# Mutating a minibinder against bacterial methionine–tRNA ligase

The target is a bacterial methionine–tRNA ligase, possibly a single domain of it.

Target sequence: MTHNSEPLAATPQPQPDTTETPLITFDDFQNIQLKVAQIIHAEKIPDTDKLLKLTIQLGNEQRTLVAGIALSYLPENLINRYIIIVANLKPAKLRGVTSQGMLLAAKDENGLSLLTIDRPVTSGSSIG

Starting binder: MKKIAELDIEFDNLDEYEEALLAFAEANNLDVEDLFEAIHAFGAYASTTIDGKTYYKKKEISDDEGKGRLIIQVYEKQ

Modelled complex:
């Protein structure tokens, strides 16, 4: 079991940019908690070029996220914006800031675009 | 592609997690902001390509208190 583990060097990976990802089950997807959140404060993290510290409202609680969107979004233009987050990630930390989730964004050659809601719903709403 | 770096760490808390990321990035001339974003990228194999480097997250185990293990491999196109 643990003592005889082989290196993964023989497995069929990584073919990063062009490799098709394996399929997941519906149960796998249901382990991911997606929620609507609203940005209530945003600021550049000191000594970084790309990272913002976001304070978000998630239903009745507030959280901090670290997000690499500073090259695409100015903090003052993010206030009150609704975003989609993965709410059940384990915490992470960088530059003294603990991140309690991850926002979703799409990216192409023109830049990065935040995922948001099309019509008004409350922060903390479930996504399915 | 060529593997240019690998991190395999155990950490007891988020301060150790942060220190390990900073040290790994510095030792390998990686942008720590890109490394952080890549570790938290969403995907089936948790791989992300940023500025020509591909970060492949082989293992991430952590609890709610910040204890865990992280294995990251970084590749670069020749």
């Amino acid at each position: 079991m643990t003592h005889n583990s082989e290196p993964l060097a023989a497995t069929p990976q990584p073919q990063p940019d062009t490799t098709e990802t394996p399929l997941i089950t519906f149960d796998d997807f249901q382990n991911i908690q997606l929620k609507v959140a609203q940005i209530i404060h945003a600021e550049k993290i000191p000594d970084t070029d790309k990272l913002l510290k976001l304070t978000i409202q998630l239903g009745n609680e507030q959280r901090t996220l670290v997000a690499g969107i500073a090259l695409s979004y100015l903090p003052e233009n993010l206030i009150n914006r609704y975003i989609i987050i993965v709410a059940n990630l384990k915490p992470a930390k960088l530059r003294g800031v603990t991140s309690q989730g991850m926002l979703l964004a799409a990216k192409d050659e023109n830049g990065l675009s935040l995922l948001t809601i099309d019509r008004p719903v409350t922060s903390g709403s479930s996504i399915g | 592609m060529k593997k240019i770096a690998e991190l395999d760490i155990e950490f007891d808390n988020l301060d150790e997690y942060e220190e390990a990321l900073l040290a790994f990035a510095e030792a390998n001339n990686l942008d720590v902001e890109d490394l952080f974003e890549a570790i938290h990228a969403f995907g089936a194999y948790a791989s992300t390509t940023i500025d020509g480097k591909t970060y492949y997250k082989k293992k991430e185990i952590s609890d709610d208190e910040g204890k865990g293990r992280l294995i990251i491999q970084v590749y670069e196109k020749q």

All structures and outcomes here are computed predictions, and none has been measured.

## L14T and F36M

The first candidate combines L14T and F36M, and it underperforms the starting design in silico by a wide margin. In the starting design, binder Leu14 on helix 1 rests against target Pro91 and Lys93, while Phe36 on helix 2 sits among target Val66, Ala92, Lys93 and Leu94. The mutant cannot be placed reliably on the target. Trading leucine for a small polar residue and a rigid ring for a flexible chain could each cost packing, so neither can be singled out. The starting design remains the incumbent.

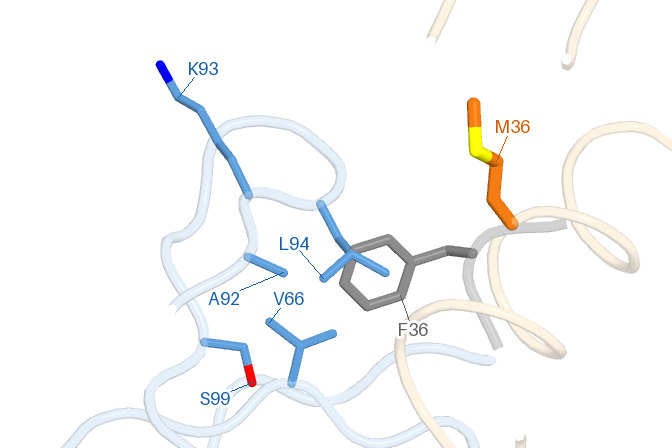
F36M beside target Val66, Ala92, Lys93, Leu94 and Ser99, with the old side chain gray, the new one orange and the target's residues blue. Only one of the repeated predictions is pictured each time, with dashes for its possible hydrogen bonds; only those that persist from model to model count as bonds in the text.

## F36L

On its own, F36L underperforms the incumbent in silico and is dropped. Again no dependable binding mode emerges. Leucine keeps the position hydrophobic, which suggests that the surface around target Val66 and Leu94 also needs the size and flat shape of phenylalanine.

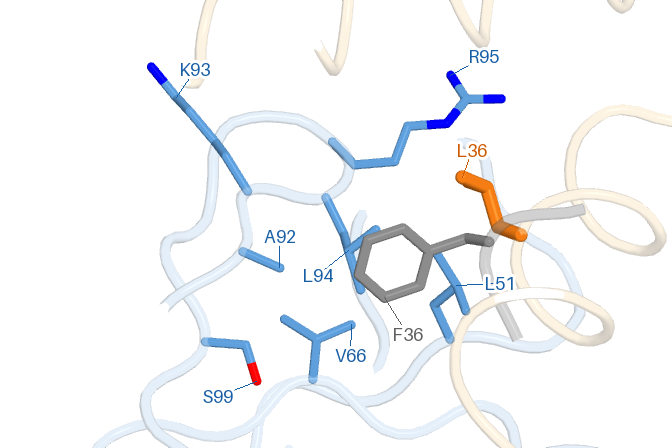
F36L with target Leu51, Val66 and the stretch from Ala92 to Arg95.

## E33K and Y45F

With E33K and Y45F, the candidate underperforms severely in silico, and the incumbent stays. Binder Glu33, on helix 2, lies against target Thr48, Lys50 and Leu51 and hydrogen-bonds to the backbone of Asp49 and Lys50. Lysine might seem a better neighbour for Asp49, but it cannot accept hydrogen bonds from backbone amides, and the mutant's placement is uncertain. Binder Tyr45, in a loop, has no persistent contact to lose. Position 33 is thus the likelier cause, though this pair does not isolate it.

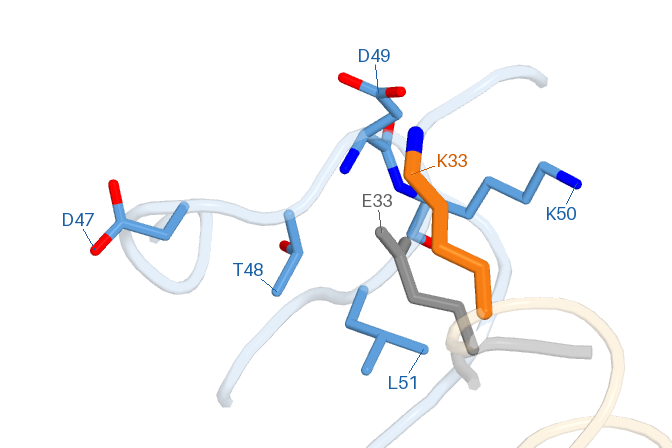
E33K near target residues Asp47 to Leu51, with the variant laid onto the earlier design's pose.

## E18D

The E18D candidate outperforms the incumbent in silico and replaces it. Binder Glu18, on helix 1, contacts target Lys93 and Leu94 and hydrogen-bonds to the backbone of Arg95 and Gly96. Aspartate keeps all of this and also lies against Arg95. The binder repositions, bringing its Leu21 onto target Leu94 and its Leu22 onto Leu94 and Arg95. My reading is that the shorter acid reaches the same backbone from closer in, letting the helix's leucines meet the target.

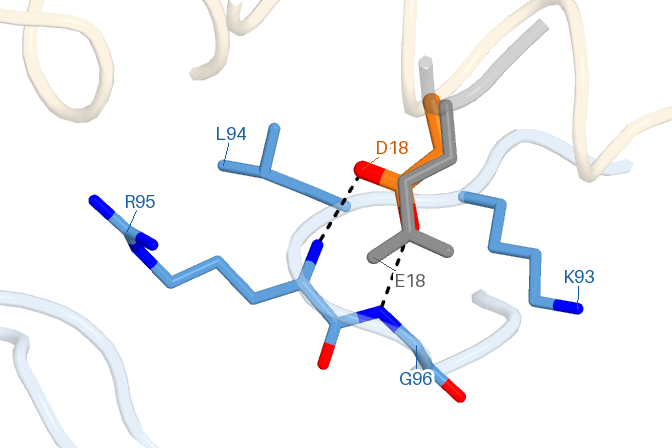
E18D with target Lys93, Leu94, Arg95 and Gly96.

## F42N and A44L

Together, F42N and A44L outperform the E18D incumbent in silico, and both are carried forward. They lie in the binder loop after helix 2. Phe42 touched target Met102 at the start but has no lasting contact in the incumbent, and Asn42 has none either. Leu44 reaches Met102, which the alanine did not. The binder also resettles, with its Phe36 regaining target Lys93 and its His40 meeting Ser99. Leucine against methionine is a plausible hydrophobic gain, but asparagine could help by changing the loop, so the credit belongs to the pair.

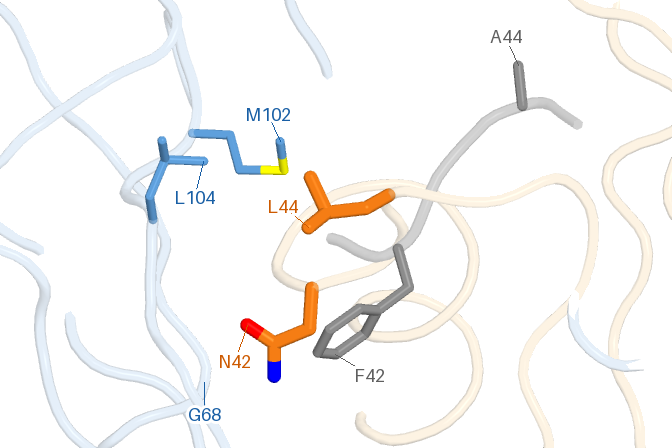
A44L and F42N near target Gly68, Met102 and Leu104, with the old binder laid onto the new pose.

## A41D

A41D underperforms in silico and is not kept. Binder Ala41, in the same loop, only grazes target Val66, Gly68, Met102 and Leu103. Aspartate hydrogen-bonds to the Gly68 backbone, but the binder moves. A salt bridge from binder Glu37 to target Lys50 appears, while the one from Asp31 to Lys50 disappears, as do the contacts of binder Phe36 with Lys93 and His40 with Ala92. The larger side chain seems to gain its bond at the expense of the surrounding fit.

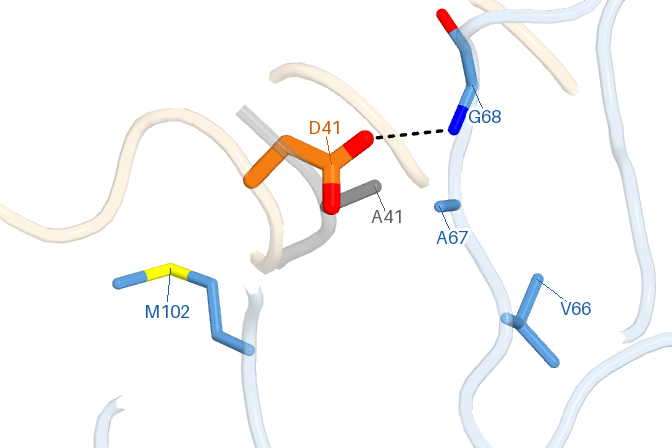
A41D with target Val66, Ala67, Gly68 and Met102.

## E33R

Carrying E33R alone, the next candidate underperforms heavily in silico and is discarded. No reliable complex is predicted. This time the loss belongs to position 33, and it suggests that the glutamate's hydrogen bonds to the target's Asp49 and Lys50 backbone outweigh any repulsion from the Asp49 side chain. Arginine would also bring a positive charge close to target Lys50.

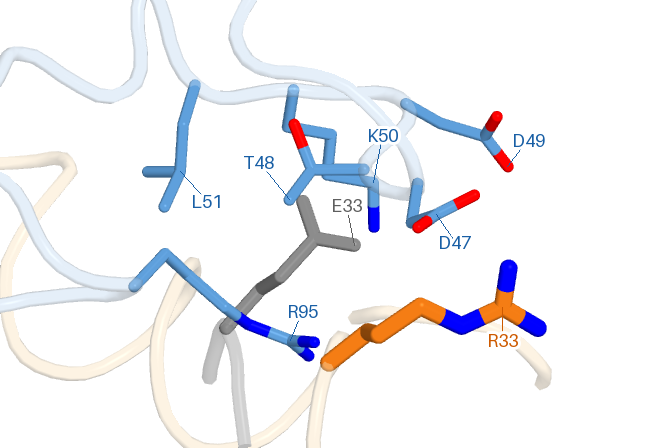
E33R with target residues Asp47 to Leu51 and Arg95.

## L22W

The incumbent holds against L22W, which underperforms in silico. At this helix 1 position, tryptophan touches the same target residues as leucine, Leu94 and Arg95, but binder Val32 loses its contact with Leu94. The bulky ring gains no new partner and may crowd the binder residues gathered around that leucine.

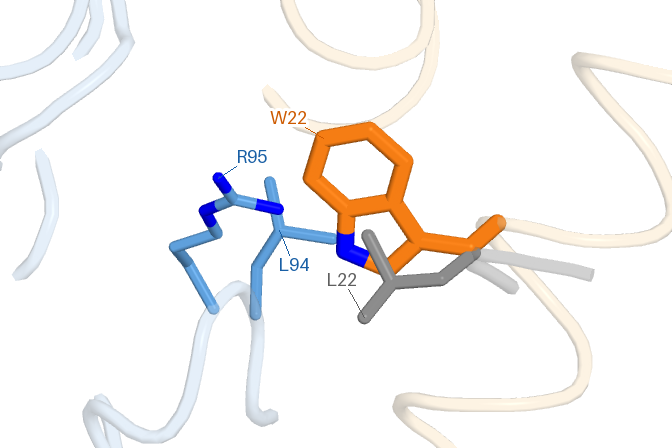
L22W against target Leu94 and Arg95.

## F36Y

F36Y underperforms by a large margin in silico and is set aside. Tyrosine keeps target Leu94 and picks up Leu51, but gives up Val66, Ala92 and Lys93. The binder's Asp31 also loses its salt bridge to target Lys50, and its Val32 and Glu33 lose Leu94 and Leu51, respectively. A new salt bridge from binder Glu37 to target Lys107 does not compensate. The phenylalanine site apparently has no room, or no polar partner, for an added hydroxyl.

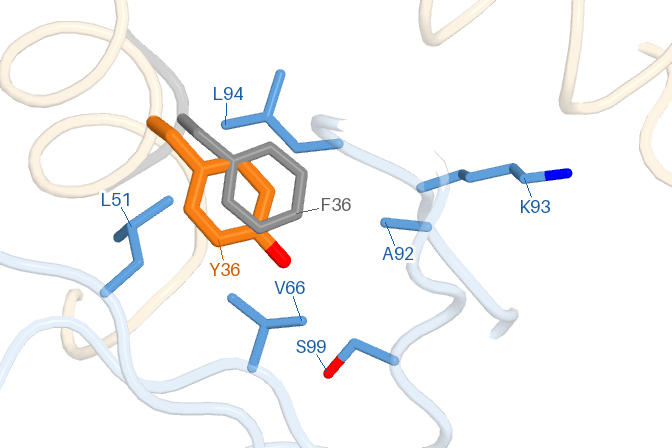
F36Y with target Leu51, Val66, Ala92, Lys93, Leu94 and Ser99.

## E37I

In silico, E37I outperforms the incumbent and takes its place. Binder Glu37, on helix 2, touches only target Gly68. Isoleucine keeps that contact and adds Lys50 and Leu51. A branched hydrocarbon probably suits this patch better than a carboxylate, since it can cover both the leucine and the aliphatic stem of the lysine.

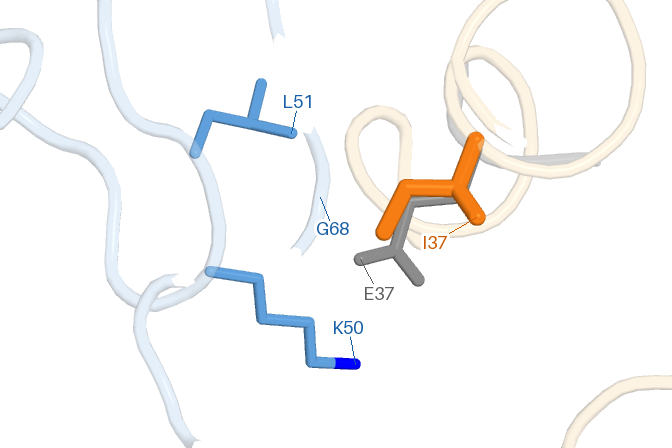
E37I with target Lys50, Leu51 and Gly68.

## D15Q

The D15Q candidate performs on a par with the incumbent in silico, so Asp15 is retained. This helix 1 residue forms a salt bridge with target Lys93, and glutamine substitutes a hydrogen bond to the same lysine. A neutral polar partner appears to be enough here.

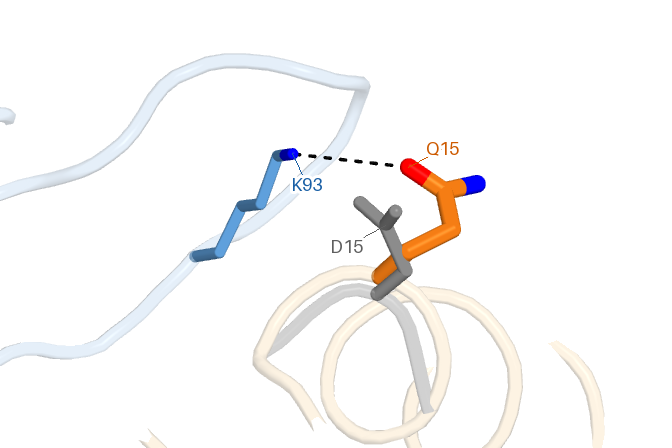
D15Q beside target Lys93.

## D15E and E33W

Pairing D15E with E33W gives a candidate that underperforms drastically in silico, and neither mutation is kept. Its position on the target is unresolved. Glutamate at binder position 15 could in principle still pair with target Lys93, whereas tryptophan at 33 removes the carboxylate that bonds to the Asp49 and Lys50 backbone. Given E33R, I suspect the tryptophan, although a contribution from D15E cannot be excluded.

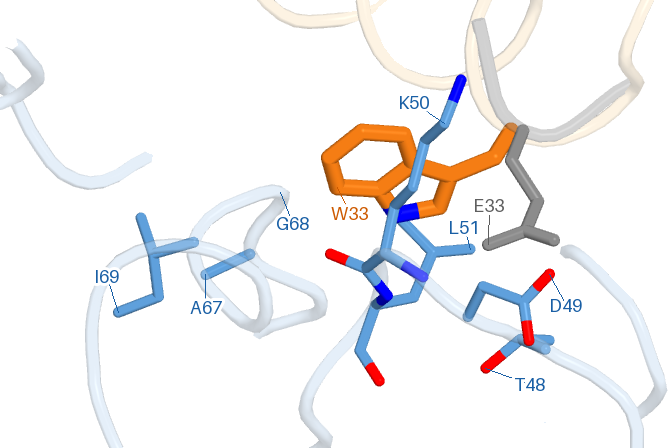
E33W near target residues Thr48 to Leu51 and Ala67 to Ile69, with the variant laid onto the earlier design's pose.

## Y56K

Y56K roughly matches the incumbent in silico and is not adopted. Binder Tyr56, on strand 3, leans on Pro16 near the target's N-terminus. Lysine makes no stable contact, and binder Tyr75 loses Pro16 too. Aromatic rings often stack well on proline, but these contacts seem to contribute little.

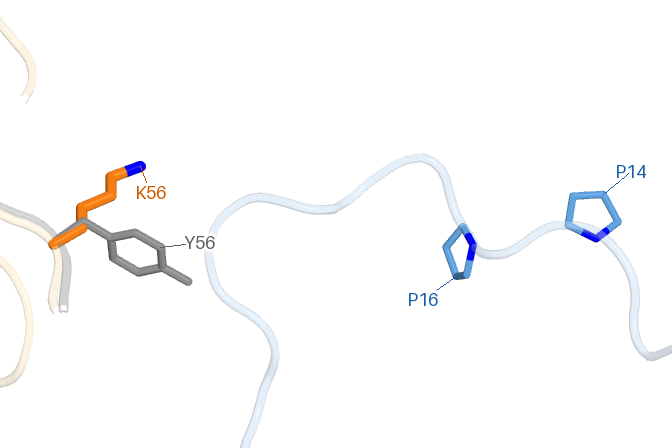
Y56K with target Pro14 and Pro16.

## F36H and G43E

The candidate with F36H and G43E underperforms sharply in silico, leaving the incumbent unchanged. Binder His36 contacts target Leu51, Leu94 and Arg95, abandoning Val66, Ala92 and Lys93. In the binder loop, Gly43 only skims target Met102, Leu103 and Leu104, while Glu43 forms a salt bridge with Lys107. Binder Leu21 and Leu22 both come off target Leu94, and Ser62 loses its backbone hydrogen bond to Lys90. A smaller, polar ring at 36 would fit the earlier losses there, but replacing a flexible glycine may also matter.

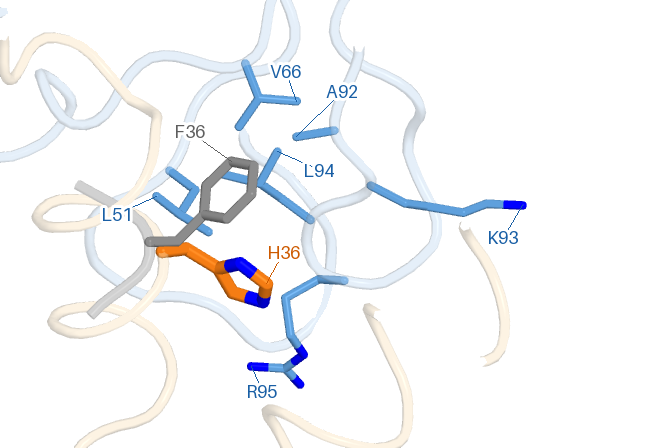
F36H with target Leu51, Val66 and residues Ala92 to Arg95.

## F36E

F36E underperforms the incumbent greatly in silico and is dropped. The glutamate leaves phenylalanine's site for a salt bridge with target Arg95, and the binder reorients. Its His40 finds target Val66 and Leu94, but along helix 1, Leu14 loses Pro91, Asp15 loses its salt bridge to Lys93, and Tyr17 loses Ala92. The phenyl ring seems to hold the whole binder in register, which a surface charge pair cannot do.

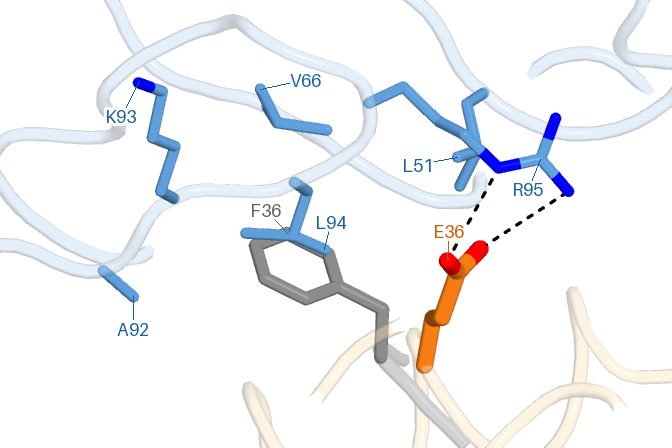
F36E with target Leu51, Val66, Ala92, Lys93, Leu94 and Arg95.

## A41I

With A41I, the candidate underperforms in silico, so alanine stays. In the incumbent, binder Ala41 rests on target Ala67. Isoleucine adds Val66, but the binder is displaced, its His40 losing target Leu89 and its Tyr75 losing Pro16. Since a charged and a hydrophobic replacement both move the binder and fare worse, size is the likely constraint.

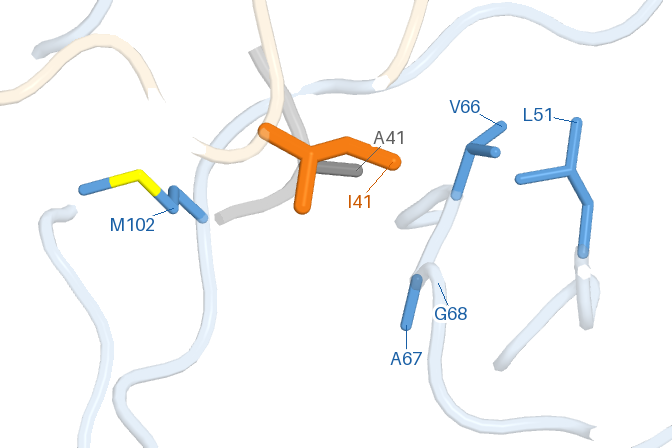
A41I with target Leu51, Val66, Ala67, Gly68 and Met102.

## H40Q

H40Q comes out about level with the incumbent in silico and is not taken forward. Binder His40, just after helix 2, touches target Leu89, Ala92 and Ser99 and hydrogen-bonds to Ser99 and the Gly101 backbone. Glutamine keeps Leu89 and Ala92 but bonds to the Lys90 backbone instead. Elsewhere, binder Leu44 gains target Lys107 and Tyr75 loses Pro16. The two arrangements appear roughly interchangeable.

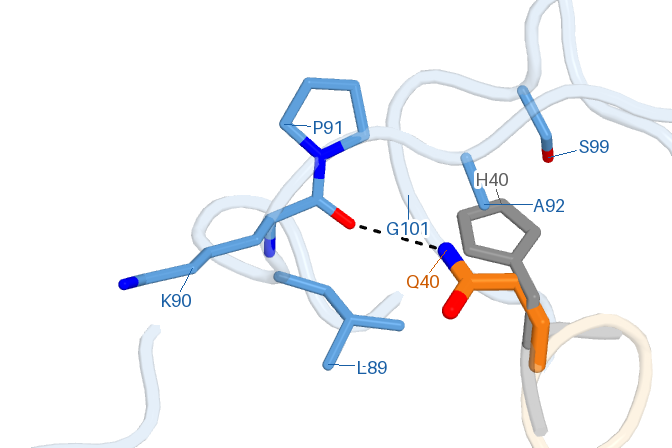
H40Q with target residues Leu89 to Ala92, Ser99 and Gly101.

## The final design and the target's preferences

The best design carries E18D, E37I, F42N and A44L. It far outperforms the starting binder in silico, and its interface is predicted with confidence.

Final binder: MKKIAELDIEFDNLDEYDEALLAFAEANNLDVEDLFIAIHANGLYASTTIDGKTYYKKKEISDDEGKGRLIIQVYEKQ

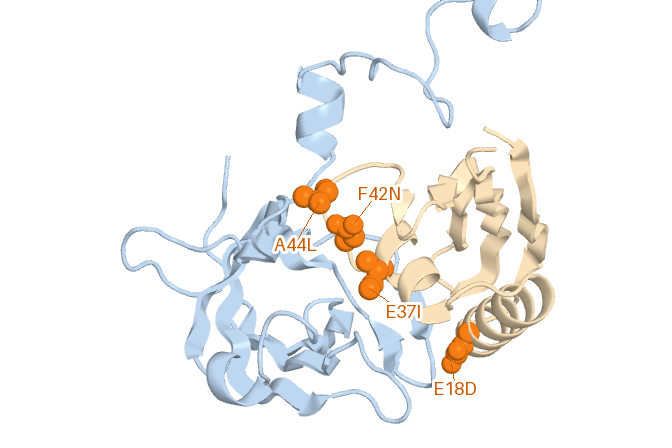
The whole final complex, with the target pale blue, the binder pale orange and the side chains that differ from the start as orange spheres.

The predictions favor a binder that surrounds target Leu94 with hydrophobic side chains. Phenylalanine at binder position 36 is central, spanning target Val66 and Ala92 to Leu94, with support from the binder's Leu21, Leu22 and Val32. Isoleucine at 37 extends the nonpolar cover to target Lys50 and Leu51.

They also favor acids that bond to the target's loop backbones: a short aspartate at binder position 18 for Arg95 and Gly96, and glutamate at 33 for Asp49 and Lys50. Binder Asp31 and Asp34 pair with target Lys50, though neither is tested by mutation. Asn42 and Leu44 are favored as a pair, but neither holds a steady contact in the final model, so the contacts leave their benefit unexplained. Glutamine serves about as well as the original residue at 15 or 40, as does lysine at 56.

The changes to avoid, according to the predictions, are smaller or more polar replacements for binder Phe36, basic or bulky aromatic residues at 33, larger side chains at 41 and tryptophan at 22. A new salt bridge or hydrogen bond is not predicted to pay when it disturbs the packing around the target's Ala92 to Leu94.